Designing a minibinder against a LytTR family transcriptional regulator from Erysipelotrichaceae

Target sequence: MKVQIQLDPEITAPYITIHASALTPDIEQLIDALSTSEAPIAAMKEDRIVLLRPEDLYMARVENGTVFFYTATEKYVSKKRLYELEQQLGYAMIRISKTTLVNIRFIDYVELSFGGALLLKLKNKEQDYVSRKYLPAFKKAIGI

Starting binder sequence: GERDDDFRFRVRNDSDRGRATFEVESASLGVSVTLEYDNPSDREEAIRRARRLGRRLARHLSPEARELLEIAVRLFIFLARRQ

In silico complex, binder last:
């Protein structure tokens, strides 16, 4: 595939044009990758490296000094610290405590009680609490 | 007050059916309300009902309970619109 880049200071938003004789599966995969605006994130399971899509991440949580990613069905290890993940994934995930990021698109259930903690449960059955320190960020993410 | 210390607000996301639910429970105030809708076309009416319910309940709540109520109502709206 031949790639050309044209720089023009009058262009306000970049665009891509693909010239091909047919719409092939390889081109469809390229279009799908370009249409998702987010780079894959590396994770580890046992002795394998797996590339995860950020939009498939439900939760990132520190457990006994290790950062884990949770998807719909699986648990993976991250080599990144939670603050690095917050910076990289802040468009998709919010921090709800010292230990936990969540993707609010996957919220299944929230319970709020007077004097109690805010319990947040995701569709993959993982749950955690929103701590008071992070409640303002949670409120902002839901439009308060 | 102490009369609103048994309040529970529950918000549930049923994205498979394109809806959310909002529940309020308090034995001390005699409140047990569930707000839900069957069709996606009823979503904005359900949101209006949730806001109306929130305003009515807020008159009976302490400032702390009002904050939790606001979070619950806004979360219901957020989830309902992201179906």

Nothing here is measured experimentally; all structures and effects on binding are computational predictions.

Step 1. S62T+R74Q+F78Y changes a binder loop and the second helix. S62 grazes target F114, R74 lies against target I142 and I144, and F78 against I104 and I142. The combination is predicted to boost binding and becomes the template. Q74 and Y78 keep the same partners, while T62 makes no lasting contact. An uncharged glutamine may suit this nonpolar patch better than arginine, but the contacts do not show which mutation helps.

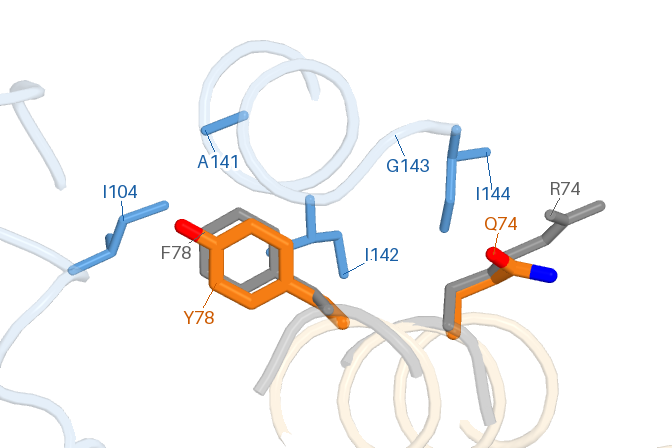
R74Q and F78Y near target I104, I142 and I144, with old side chains gray, new ones orange and target residues blue. Only one of the repeated predictions is pictured each time, with dashes for its possible hydrogen bonds; the description keeps to bonds found in a majority of the models.

Step 2. D4W+F7R+R8L alters the binder's N-terminal loop and first strand. D4 and F7 only brush the target around F114, while R8 forms a salt bridge with target E111. The calculation strongly disfavors the change. W4 reaches target F114, L8 meets L112, and R7 takes over the bridge to E111. Binder D5 and S15 lose their contacts with target F114 and K123, though this hardly explains so large a drop.

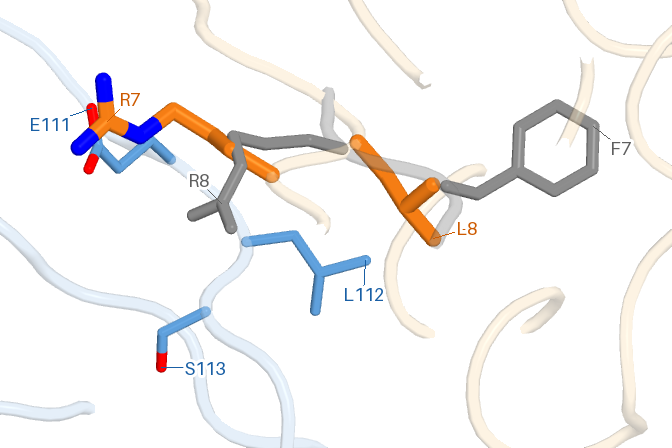
R8L and F7R beside target E111, L112 and S113.

Step 3. L75N+Y78W replaces neighbors on the second helix, where L75 rests on target V110 and I142, and Y78 on I104 and I142. By the model, this variant is far less likely to bind. No reliable complex emerges, so new contacts cannot be read. A polar asparagine may be costly to bury here, and tryptophan may crowd the patch.

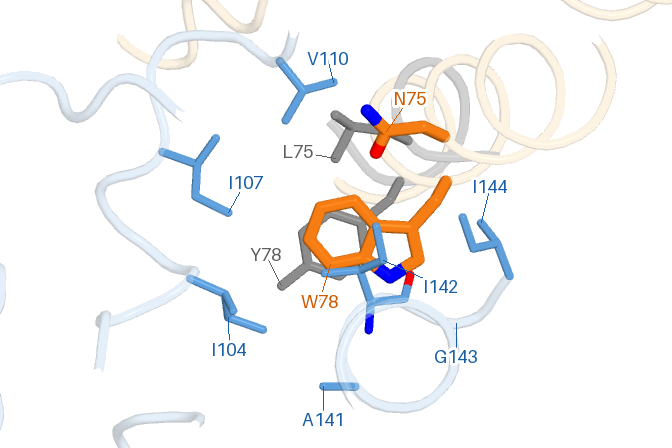
Y78W and L75N with target I104, I107, V110 and I142.

Step 4. In R12H+E67S, the outgoing R12 lies along target Y109 from the first strand, and helical E67 pairs with target K139. The predicted effect is strongly negative. H12 still touches Y109, but S67 offers K139 only a hydrogen bond. Losing the charge pair is a plausible cost, as is shortening the side chain at 12.

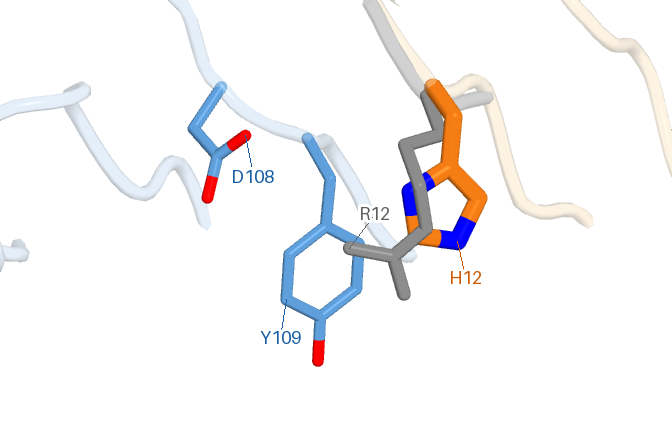
R12H next to target D108 and Y109.

Step 5. E70I+A72Q+L75Y falls within the second helix. E70 touches target I144, A72 just reaches L112, and L75 sits against V110 and I142. The set is predicted to diminish binding. I70 leaves the target, Q72 meets target L118 and hydrogen-bonds to the V110 backbone, and Y75 extends to I107. Binder N13 and S15 loosen their hold on target K123, suggesting that the added bulk shifts the neighboring strand.

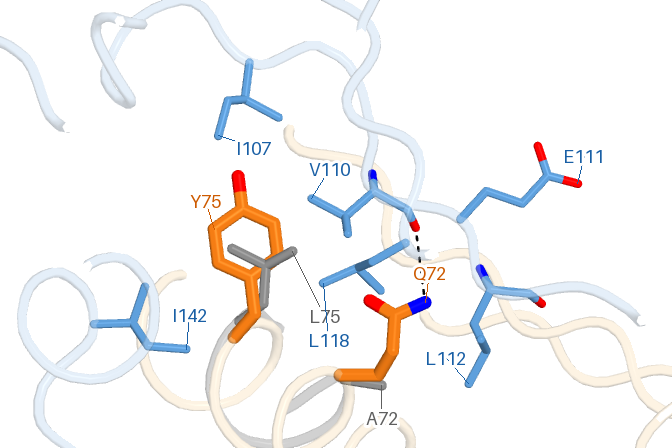
L75Y and A72Q among target I107, V110, L112, L118 and I142.

Step 6. L68V+I71M+Y78L exchanges residues along the helix face. L68 contacts target L112, I71 nestles among L112, L135, F138 and K139, and Y78 covers I104 and I142. This is predicted to be very harmful. V68 keeps L112, but M71 misses F138, L78 misses I104, and binder E67 loses its bridge to K139. Side-chain shape seems to matter here beyond hydrophobicity alone.

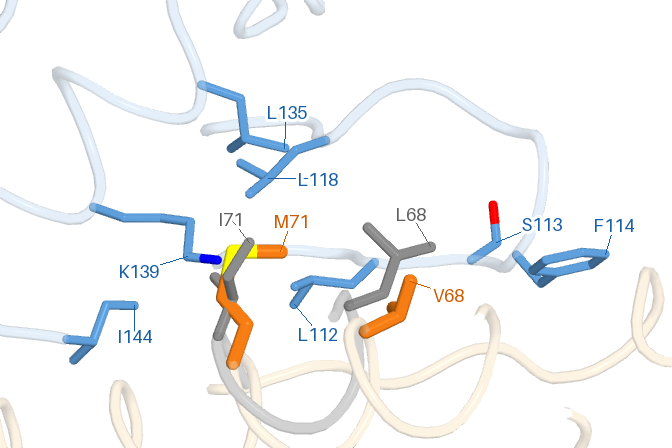
I71M and L68V near target L112, L118, L135 and K139.

Step 7. F9I+R12Y+I71M combines strand and helix mutations. F9 lies against target L112 and shares a backbone hydrogen bond with it, R12 touches Y109, and I71 fills the pocket by L135 and F138. The model makes binding much less likely. I9 keeps only the backbone bond, and Y12 stays on Y109. M71 gains target L118 and I144 but again misses F138. Poorer packing at 9 or 71 could be responsible.

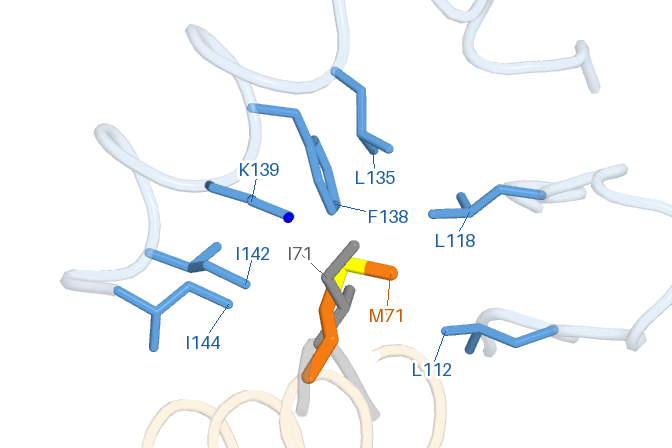
I71M surrounded by target L112, L118, L135, F138, K139 and I144.

Step 8. E67Q+E70Q+I71M neutralizes the helix glutamates that contact target K139 and I144, and replaces the isoleucine beside target F138. The variant is heavily disfavored by the calculation. Both glutamines disengage, and M71 retains only target L112 and L135. The lost salt bridge and reduced packing probably both count, although I71M has not been tested alone.

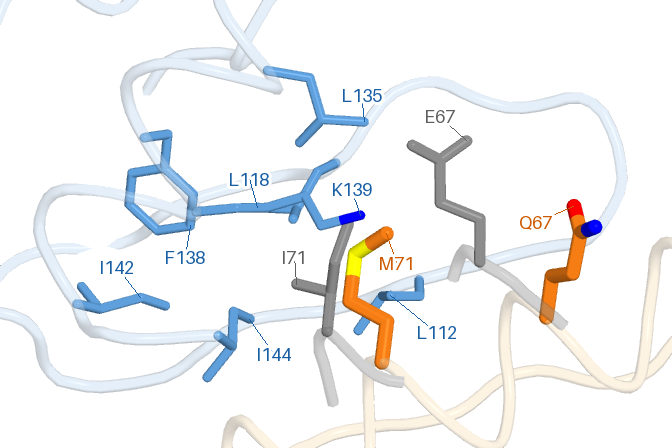
I71M and E67Q with target L112, L135, F138 and K139.

Step 9. R10K+N13D+I71S acts on both strand and helix. R10 bridges to target E111, N13 hydrogen-bonds with I107, D108 and K123, and I71 occupies the nonpolar pocket. Binding is predicted to diminish sharply. K10 touches target Y109 without bridging to E111, D13 loses the bond to the I107 backbone, and S71 merely hydrogen-bonds to K139. Serine likely leaves the pocket underfilled, and aspartate lacks asparagine's side-chain hydrogen donor.

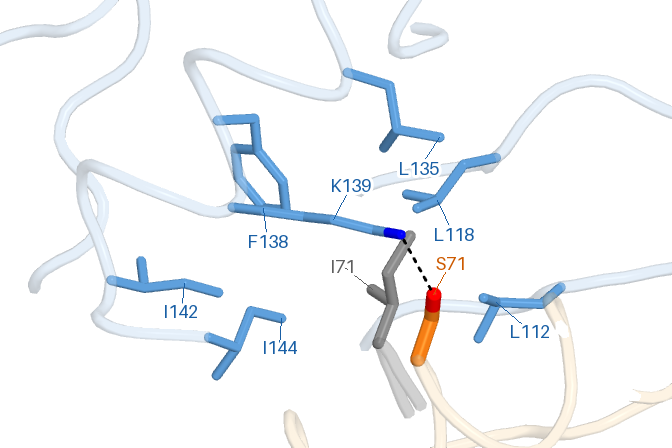
I71S facing target L112, L135, F138 and K139.

Step 10. D4E+E67F changes loop residue D4, at the fringe of target F114, and E67, the charge partner of target K139. The pair is predicted to be harmful. E4 makes no stable contact, while F67 settles against target L135, P136 and K139. Binder E70 and Q74 both leave target I144. The new aromatic contact apparently does not repay these losses and the missing salt bridge.

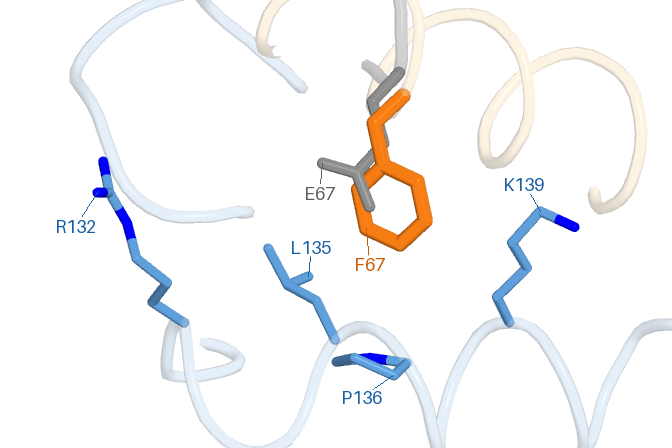
E67F beside target R132, L135, P136 and K139.

Step 11. V11T+I71H+L75Y involves V11, whose backbone pairs with target V110, and helix residues I71 and L75, which cover the nonpolar surface from target L112 to I142. The predicted effect is severely negative. The model cannot place the binder with confidence. Each mutation adds a polar group, which may be hard to accommodate in this part of the interface.

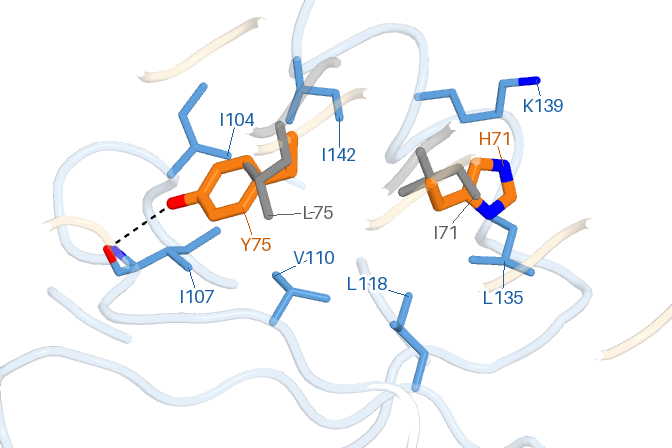
I71H and L75Y near target V110, L135, K139 and I142.

Step 12. R8K+R10Q+A72I replaces the strand arginines that bridge to target E111, and the helix alanine just within reach of L112. By the model, the result is less likely to bind. K8 keeps its bridge, Q10 makes only a hydrogen bond to E111, and I72 meets target V110, L112 and L118. Binder S15 releases target K123, as in step 5. Weaker charge pairing or crowding at 72 may outweigh the added packing.

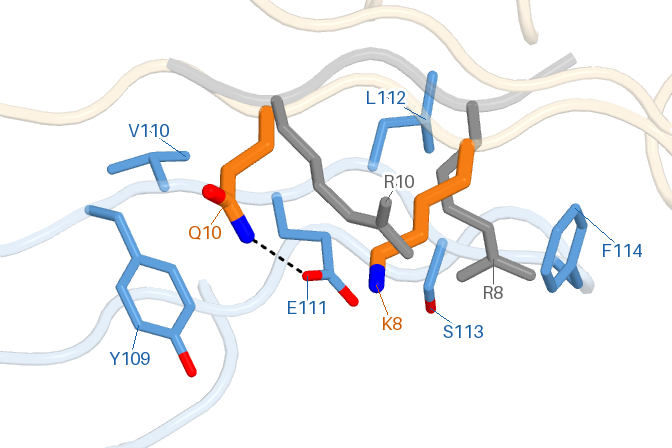
R10Q and R8K along target Y109, E111 and F114.

Step 13. D4A+F9W changes D4, which skims target F114, and F9, which contacts target L112 through side chain and backbone. The mutations are predicted to be helpful, and both enter the template. A4 has no lasting contact. W9 keeps the backbone bond and spreads over target V110, E111, L112 and L118. Binder R12 gains a bridge to target D108 as R8 loses its bridge to E111. The larger ring probably fills the interface better, though its effect is not separated from D4A.

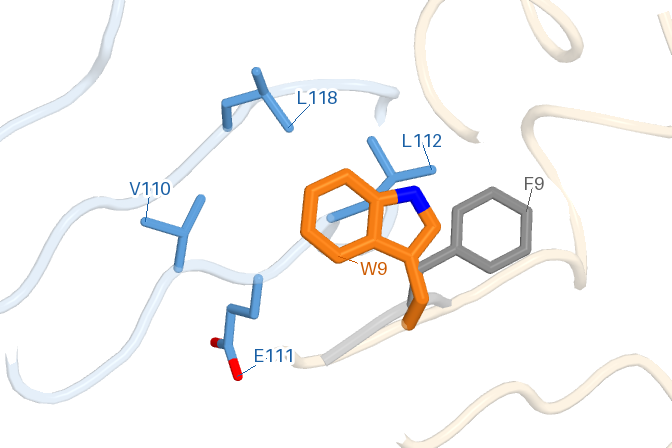
F9W against target V110, E111, L112 and L118.

Step 14. L68Y+E70K+I71H returns to the helix. L68 now touches target L112 and L118, E70 lightly contacts I144, and I71 lies against L135, F138 and K139. The calculation disfavors this set by a wide margin. It yields no dependable binding arrangement. Polar rings may fit poorly where aliphatic side chains were, and K70 adds positive charge not far from target K139.

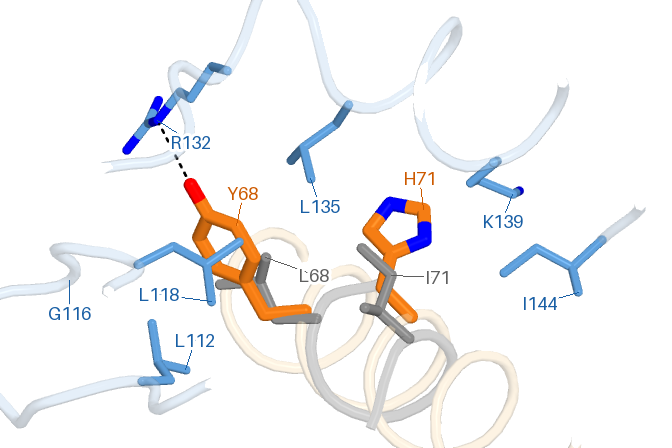
L68Y and I71H with target L112, L118, L135 and K139.

Step 15. R10H+L68E+Q74R alters R10, which bridges to target E111, L68, which rests on L112 and L118, and Q74, which hydrogen-bonds to the I142 backbone. These mutations are predicted to diminish binding greatly. The modeled complex is too uncertain to interpret. Placing glutamate against leucines is a likely penalty, and the mostly neutral histidine would be a weak partner for E111.

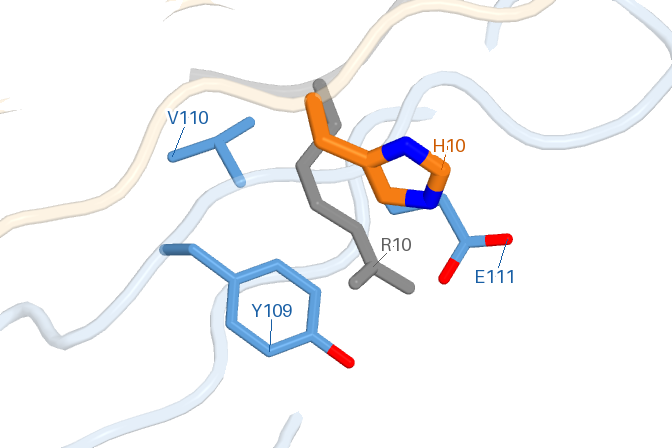
R10H next to target Y109, V110 and E111.

Step 16. S32H+H60Y changes the binder's third strand and first helix, at positions with no regular target contact. The pair is predicted to be harmless but brings no clear gain, so the template stays. Neither new residue engages the target, which probably explains the indifference.

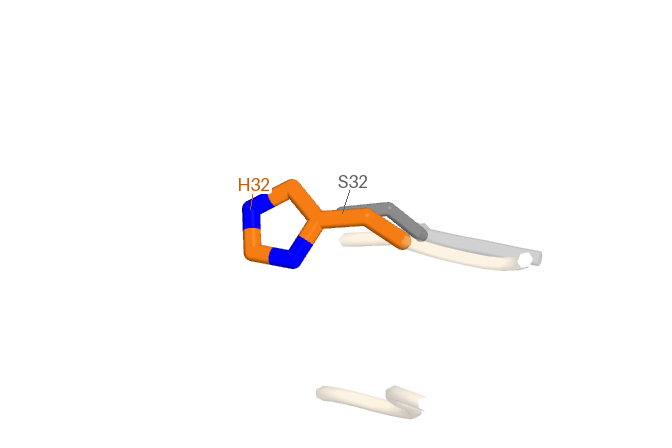
S32H, with no target residue close enough to be drawn.

Step 17. R3H+F7W+I71N replaces R3, which stays clear of the target, F7, which touches target L112, and I71, in the pocket at L135 and F138. The model finds this variant much less likely to bind. It gives no trustworthy pose. As with the other replacements at 71, a poorer fit to that pocket is plausible, though W7 may contribute.

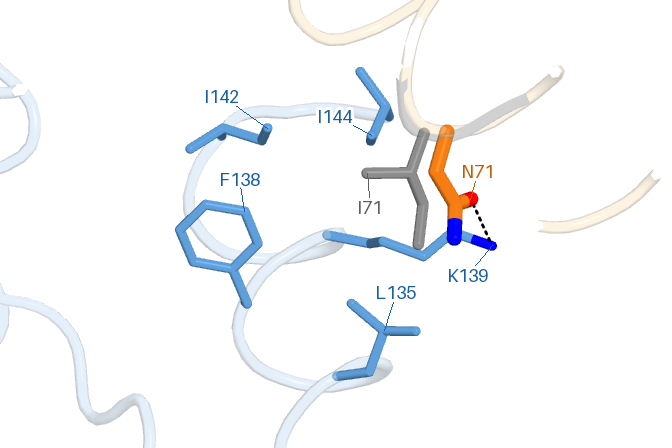
I71N near target L135, F138, K139 and I142.

The best design is the template from step 13, carrying D4A+F9W+S62T+R74Q+F78Y. It is predicted to bind far better than the starting design, with a confidently modeled interface.

Final binder sequence: GERADDFRWRVRNDSDRGRATFEVESASLGVSVTLEYDNPSDREEAIRRARRLGRRLARHLTPEARELLEIAVQLFIYLARRQ

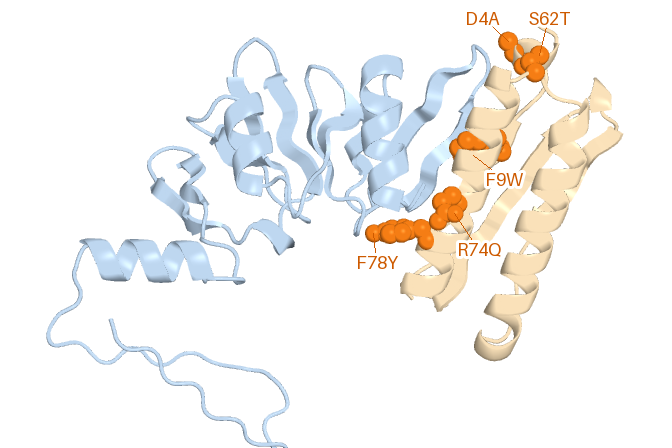
The final complex, with the target pale blue, the binder pale orange and side chains that differ from the start as orange spheres.

The predictions favor a binder strand whose backbone pairs with target D108, V110 and L112, through positions 13, 11 and 9. They favor a large aromatic at 9, with tryptophan reaching target L118, arginines at 10 and 12 for target E111 and D108, and N13 and S15 to hydrogen-bond around target I107 and K123.

On the binder helix, the preferred core is aliphatic: L68 against target L112 and L118, I71 against L135 and F138, and L75 against V110 and I142. At its edges, E67 pairs with target K139, Q74 bonds to the I142 backbone, and Y78 covers I104 and I142.

The calculations argue against polar or charged residues in that core, added bulk at 72 or 75, and giving up the charges at 10 or 67. Every variant replacing I71 is predicted to be much worse, even with methionine. Because mutations always come in groups, these preferences are inferences, and extra contacts alone do not signal better predicted binding.